# Shaping a minibinder against the ATP-cone domain of NrdR

The target was the ATP-cone domain of the transcriptional repressor NrdR from Burkholderia mallei: PAVVKKDGSRTEFDRRKIVASMQLALRKRPVAADAIDAAVARIEYQLLASGEREVRSEKLGELVMNELRQLDTIAYVRFASVYRRFEDVSE

The starting binder was an 89-residue helical miniprotein: GKKSDEELEEFAEKTGSVEELVKLAGETIKELKDKGVIDDEEEKILVPATFGWVEDEEPTKEQEEKADEIWDKLVVPLVAEEAKKLAAQ

Structure prediction before any mutation:
């Protein structure tokens, strides 16, 4: 599906970009690569189950943050502190 | 690094407020940028979501090491200090 930002611009959903973002947030944290892969698979499944051709970037960010919060508190803090700055600007 | 991370985890557990840590970290990053301690490019490499959604650009090993340094030596210690002050009040 396409990822639609608040300004209306679009980019294609790319599982690899999500994995890379989570890996960077979780670098040096005690979280296994299998756990990251499972989290991304859950996000991907939720998108496919919705049946929508498009997903808002806000929704994708929420799914990622929910998974990070369960995986590691510090990674969640790192990701959310920056992501929400972009959300504030995008409004 | 790890010691400061443990302090943040303890703060979140004691207060139940991971969201306050998120806010403090965001404010700290903004302040560091405003003061010129980090520049636009350094802030960019701190942003995992940007690499995942905005530009298809992967960080180099050098950039990853710089991002780790900024987090571990600047951002996390400053947030931990502020969190300790709030917990003491």
């Amino acid at each position: 599906p396409a990822v639609v930002k608040k300004d209306g611009s679009r980019t294609e959903f790319d599982r690899r970009k999500i994995v890379a973002s989570m890996q960077l947030a979780l670098r040096k944290r005690p979280v296994a690569a299998d756990a990251i892969d499972a989290a991304v698979a859950r996000i991907e499944y939720q998108l496919l189950a919705s049946g929508e051709r498009e997903v808002r970037s806000e929704k994708l960010g929420e799914l990622v943050m929910n998974e990070l919060r369960q995986l590691d508190t510090i990674a969640y803090v790192r990701f959310a502190s920056v992501y929400r700055r972009f959300e504030d600007v995008s409004e | 690094g790890k010691k400061s991370d443990e302090e943040l985890e303890e703060f979140a557990e004691k207060t139940g407020s991971v969201e306050e840590l998120v806010k403090l970290a965001g404010e700290t990053i903004k302040e560091l940028k405003d003061k010129g301690v980090i520049d636009d490019e350094e802030e960019k490499i701190l942003v995992p979501a940007t690499f995942g959604w905005v530009e298809d650009e992967e960080p180099t090993k050098e950039q990853e090491e710089k991002a780790d340094e900024i987090w571990d030596k600047l951002v996390v210690p400053l947030v931990a200090e502020e969190a300790k002050k709030l917990a003491a009040q």

The site was largely helical, with hydrophobic patches bordered by basic side chains. The binder's second helix lay against target Tyr76, Val77 and Ala80, while its third helix and the following loop reached target Ile18, Ser21 and Phe79. Acidic binder residues met the surrounding arginines.

Every structure and effect on binding described here was a computational prediction, with nothing measured. Each trial was compared with the parent, the best design up to that point.

## The second helix and the loop after the third

Trial 1 combined Ile29→Leu and Phe51→Arg, and the predicted outcome was a wash. Like isoleucine, Leu29 only grazed target Ser81 and Val82. Arg51 rested against target Phe86, where phenylalanine had found no steady partner, but binder Pro48 and Ala49 each lost some packing.

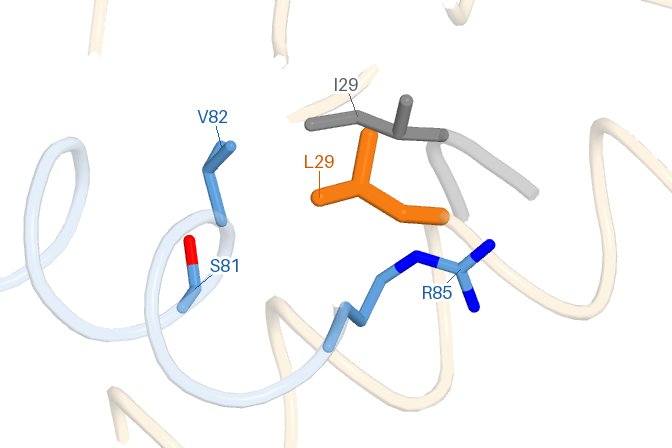
Ile29→Leu is shown near target Ser81, Val82 and Arg85, with the old side chain gray, the new one orange and target residues blue. Only one of the repeated predictions is pictured each time, with dashes for its possible hydrogen bonds; the text goes by what most predictions agree on, which may be fewer bonds.

In trial 2, the Glu20→Asp, Gly52→Ser and Trp53→Phe variant was modelled to bind as favorably as the parent. Ser52 hydrogen-bonded to target Ser21 and the Lys17 backbone. The smaller ring at 53 kept target Ile18 and Leu60, leaving Val64 but reaching Lys17, Gly61 and Phe79, which may have compensated. Position 20 stayed out of contact.

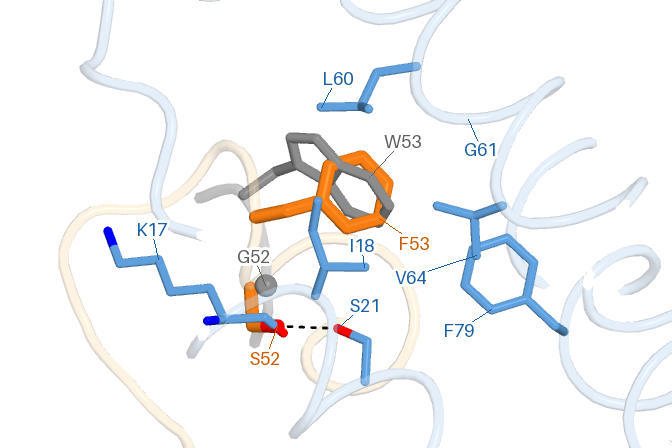
Trp53→Phe and Gly52→Ser are shown with target Lys17, Ile18, Ser21, Leu60 and Phe79.

With Phe51→Arg and Gly52→Pro in trial 3, the target was expected to be held equally tightly. Proline replaced glycine's backbone hydrogen bond to target Ser21 with packing against the same residue, apparently an even exchange. Arg51 found no lasting partner.

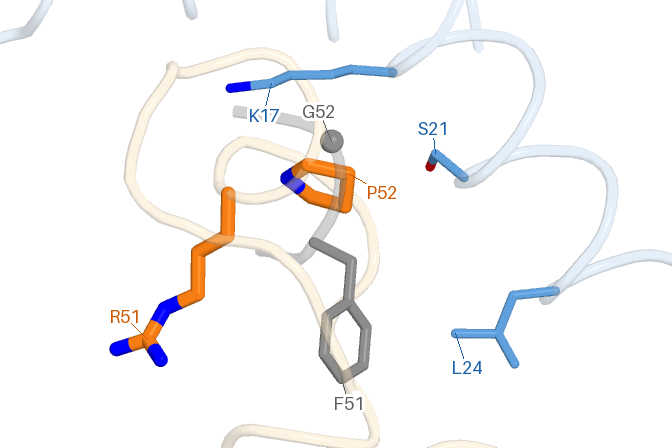
Gly52→Pro and Phe51→Arg are shown with target Lys17, Ser21 and Leu24.

## The face around target Tyr76 and Val77

For Val18→Tyr, Leu21→Phe and Thr50→Ile in trial 4, the computed result was a slight loss. Tyr18 exchanged target Tyr76 for Val77, which position 21 continued to touch, and Ile50 moved from target Phe86 to Phe79 and Tyr83. Binder Glu9 lost its salt bridge to target Arg29, perhaps because the bulkier rings disturbed the seating of the neighboring helix.

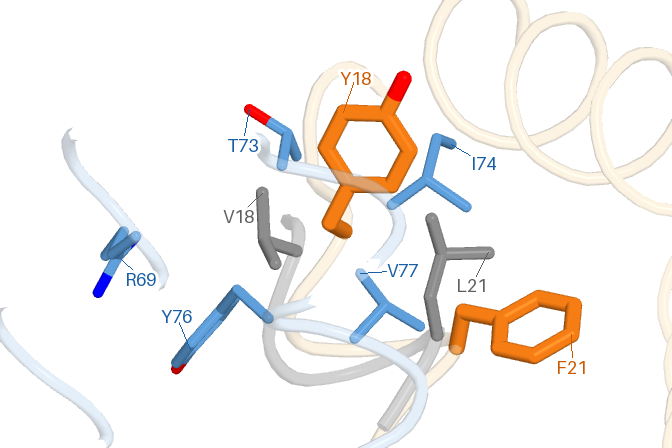
Val18→Tyr and Leu21→Phe are shown against target Thr73, Tyr76 and Val77.

Trial 5 introduced Val22→Tyr and Gly26→Asn, and the modelled variant bound less favorably than the parent. Tyr22 kept valine's partners and added target Arg84, while Asn26 hydrogen-bonded to the backbone of target Ser81. However, binder Glu19 lost its salt bridge to target Arg84 and its contacts with Tyr76. The large ring may have crowded out that polar network.

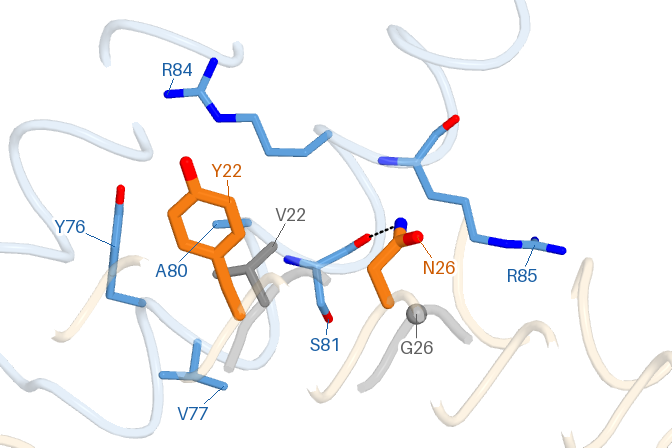
Val22→Tyr and Gly26→Asn are shown with target Tyr76, Ser81, Arg84 and Arg85.

## The surface between target Ser21 and Val82

Ala49→Ile and Trp71→Tyr, in trial 6, were predicted to leave the grip on the target unchanged. Ile49 traded target Phe79 and Tyr83 for Leu24, Val82 and a backbone hydrogen bond to Ser21. Tyr71 preserved tryptophan's packing against target Arg78 and Val82. The binder shifted its pose, rearranging contacts without evident benefit.

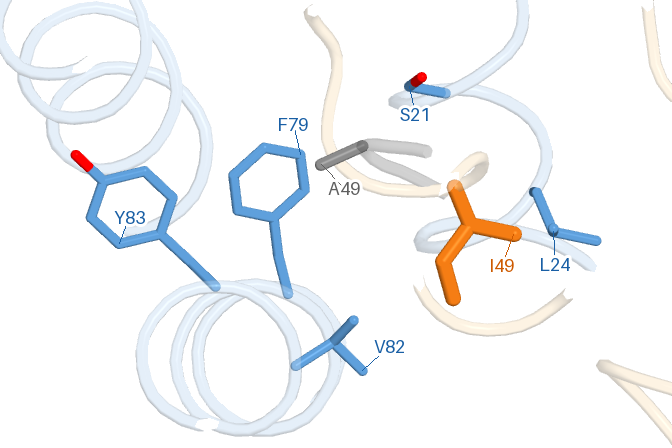
Ala49→Ile is shown among target Ser21, Leu24, Phe79, Val82 and Tyr83.

Trial 7 paired Ala49→Ile with Gly52→Ala, and the computed outcome was again even. Ile49 left the target's aromatic residues for Leu24. Ala52 retained the backbone hydrogen bond to target Ser21 and added packing against Lys17, but binder Glu19 let go of target Tyr76. The starting design remained the parent.

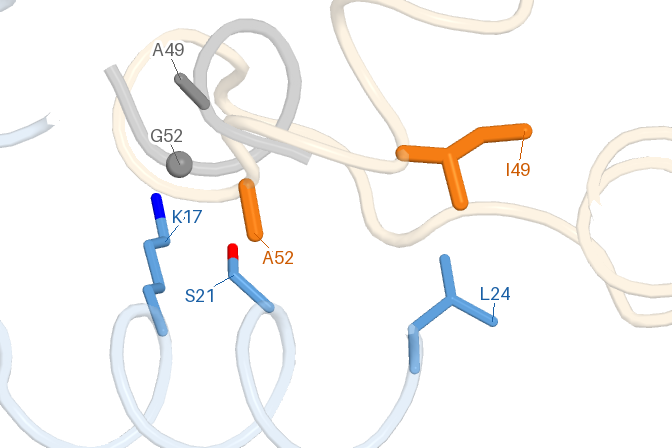
Ala49→Ile and Gly52→Ala are shown near target Lys17, Ser21 and Leu24, with the old binder overlaid on the new pose.

In trial 8, the Ile29→Leu, Val37→Lys and Gly52→Pro variant was modelled to bind more favorably than the parent. Leu29 now settled against target Val82 and Arg85, and Pro52 against Lys17 and Ser21, while position 37 made no steady contact. Binder Thr50 gained a backbone hydrogen bond to target Ser21 and packing against Phe79 and Val82.

Proline restricts the backbone and may have helped seat the loop. Still, Leu29 and Pro52 had each appeared in a neutral trial alongside Arg51, so no substitution could take sole credit. All three were carried forward.

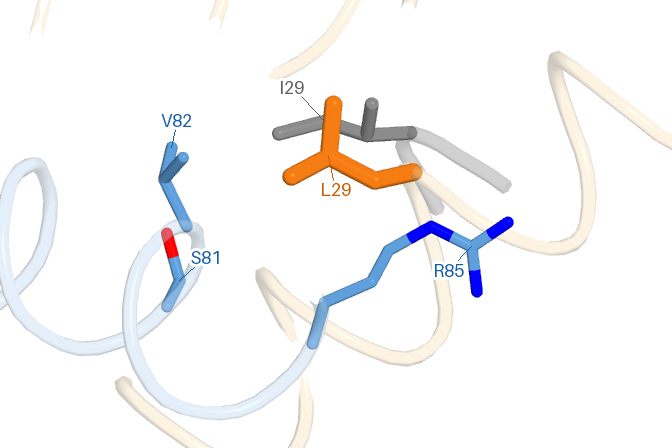
Ile29→Leu is shown beside target Ser81, Val82 and Arg85.

## The hydrophobic patches and the target helix bearing Phe86

With Val22→Phe, Leu46→Ile and Trp53→Phe in trial 9, the target was expected to be held far more weakly. The parent's Trp53 had spanned target Ile18, Ser57, Leu60, Gly61, Val64 and Phe79 and hydrogen-bonded to the Ser57 backbone. Phenylalanine, smaller and lacking a ring NH, kept only Ile18 and Leu60. Ile46 gained a backbone hydrogen bond to target Arg78.

As in trial 5, a ring at 22 reached target Arg84 while binder Glu19 lost Arg84 and Tyr76. Since Phe53 had been tolerated in trial 2, the damage could not be assigned to it alone.

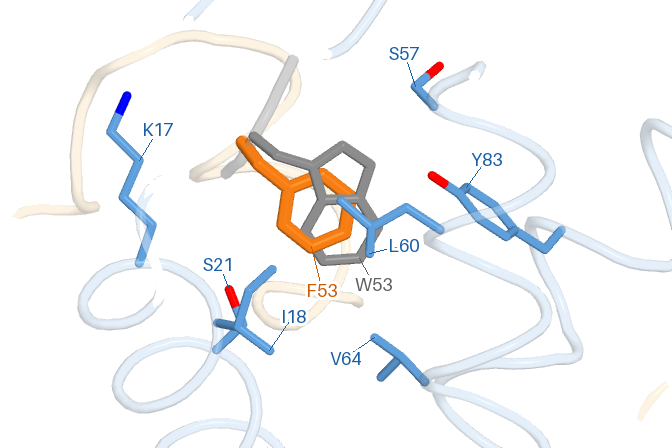
Trp53→Phe is shown with target Ile18, Ser57, Leu60 and Val64.

For Asp5→Ala and Phe51→Arg in trial 10, the prediction was neither gain nor loss. Ala5 gave up a salt bridge to target Arg29 and touched Ile74 instead. In this parent, Phe51 lay against target Phe79, Val82 and Tyr83. Arginine exchanged those contacts for packing against target Phe86 and a hydrogen bond to its backbone.

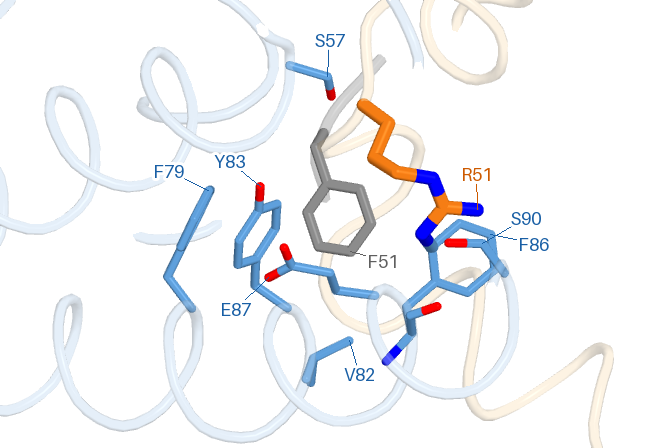
Phe51→Arg is shown with target Phe79, Val82, Tyr83 and Phe86.

Trial 11 tested Leu29→Val and Glu43→Tyr, and the modelled variant bound about as well as the parent. The shorter Val29 no longer reached the target. Tyr43 replaced a salt bridge to target Arg85 with packing against Phe86, an aromatic contact that may have offset the losses.

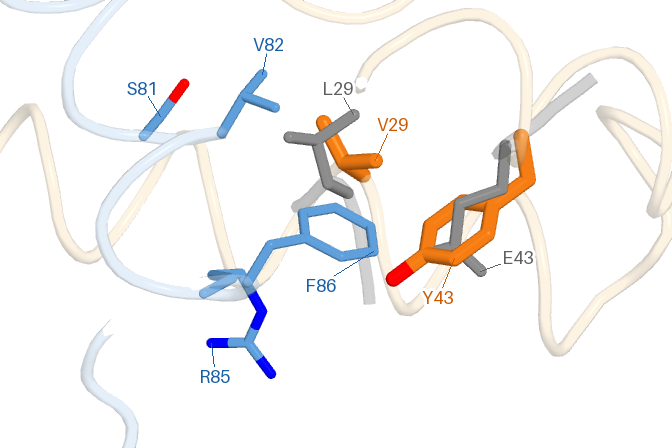
Glu43→Tyr and Leu29→Val are shown with target Ser81, Val82, Arg85 and Phe86.

Thr28→Glu, Phe51→Asp and Pro52→Val, in trial 12, were predicted to loosen the hold slightly. Asp51 formed a salt bridge with target Lys5 but abandoned Phe79, Val82 and Tyr83. Val52 merely brushed target Lys17, and Glu28 had no steady partner. The new charge pair probably did not repay the lost packing, and the trial 8 design remained the parent.

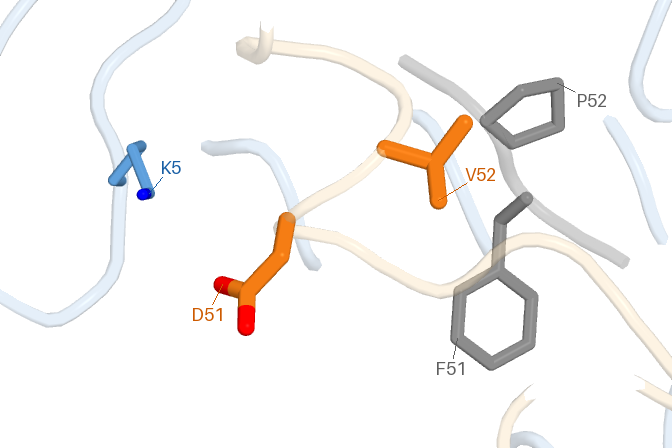
Phe51→Asp and Pro52→Val are shown near target Lys5, with the old binder overlaid on the new pose.

Trial 13 combined Pro48→Gly with Phe51→Arg, and the computed outcome was a gain. Arg51 kept contact with target Tyr83 and formed a salt bridge with Glu87, a role suited to its long stem and charged tip. That bridge had not appeared in earlier Arg51 trials. Neither residue at 48 steadily touched the target, so removing proline may have freed the backbone to position the arginine. Both substitutions were kept.

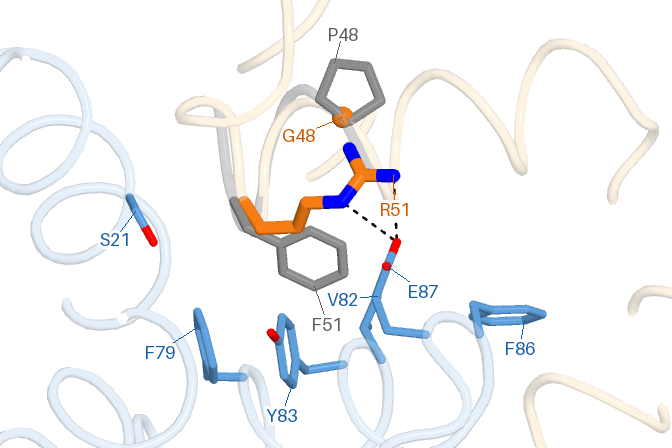
Phe51→Arg and Pro48→Gly are shown with target Phe79, Val82, Tyr83 and Glu87.

## The edge near target Arg29

In trial 14, the Asp5→Ala and Ile38→Phe variant was modelled to bind more favorably than the parent. Ala5 lost the salt bridge to target Arg29 and only skimmed that residue and Ile74. Position 38 had no steady target contact before or after. The contacts did not explain the gain, and both substitutions were retained.

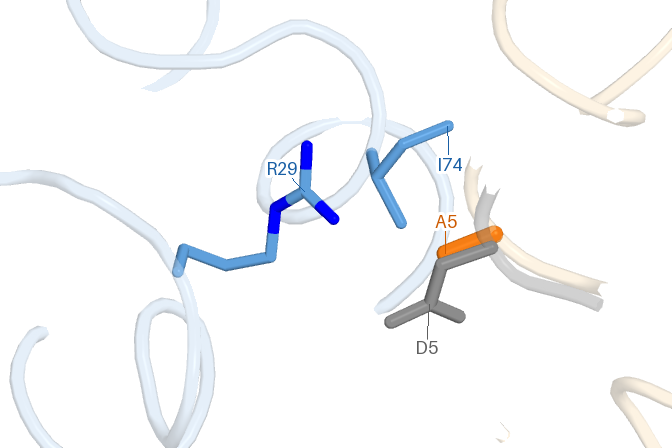
Asp5→Ala is shown beside target Arg29 and Ile74.

## The whole interface

The trial 14 design was the best overall, with predicted binding far better than at the start. It carried Asp5→Ala, Ile29→Leu, Val37→Lys, Ile38→Phe, Pro48→Gly, Phe51→Arg and Gly52→Pro.

Its sequence was: GKKSAEELEEFAEKTGSVEELVKLAGETLKELKDKGKFDDEEEKILVGATRPWVEDEEPTKEQEEKADEIWDKLVVPLVAEEAKKLAAQ

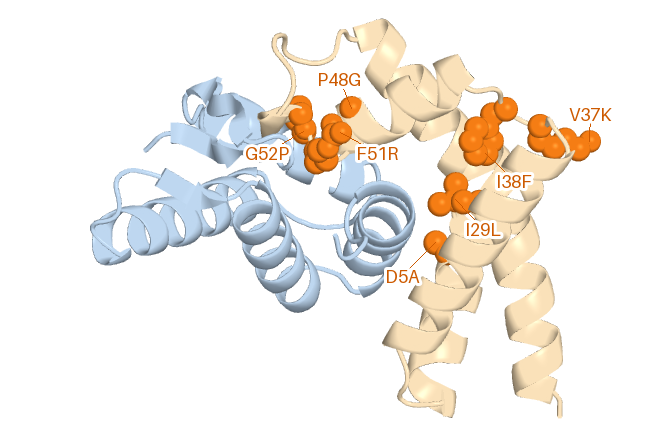
The final complex is shown with the target pale blue, the binder pale orange and side chains that differ from the start as orange spheres.

On the binder's second helix, the predictions favored aliphatic side chains at 18, 21 and 22 against target Tyr76 and Val77, with acidic Glu19 free to pair with target Arg69 and Arg84. Around the binder's loop, they favored Thr50 and Pro52 beside target Ser21, and a large, hydrogen-bonding tryptophan at 53 spanning the patch around target Ile18 and Leu60. Arginine at 51 was favored when accompanied by Gly48 and able to reach target Glu87. Binder positions 29, 43, 49 and 71 tolerated the alternatives tried.

The predictions disfavored combinations that put aromatic rings at 18 and 21 or, especially, at 22, and leaned slightly against the one that traded loop packing for Asp51 and Val52. Added bulk appeared least welcome where it cost an existing salt bridge nearby.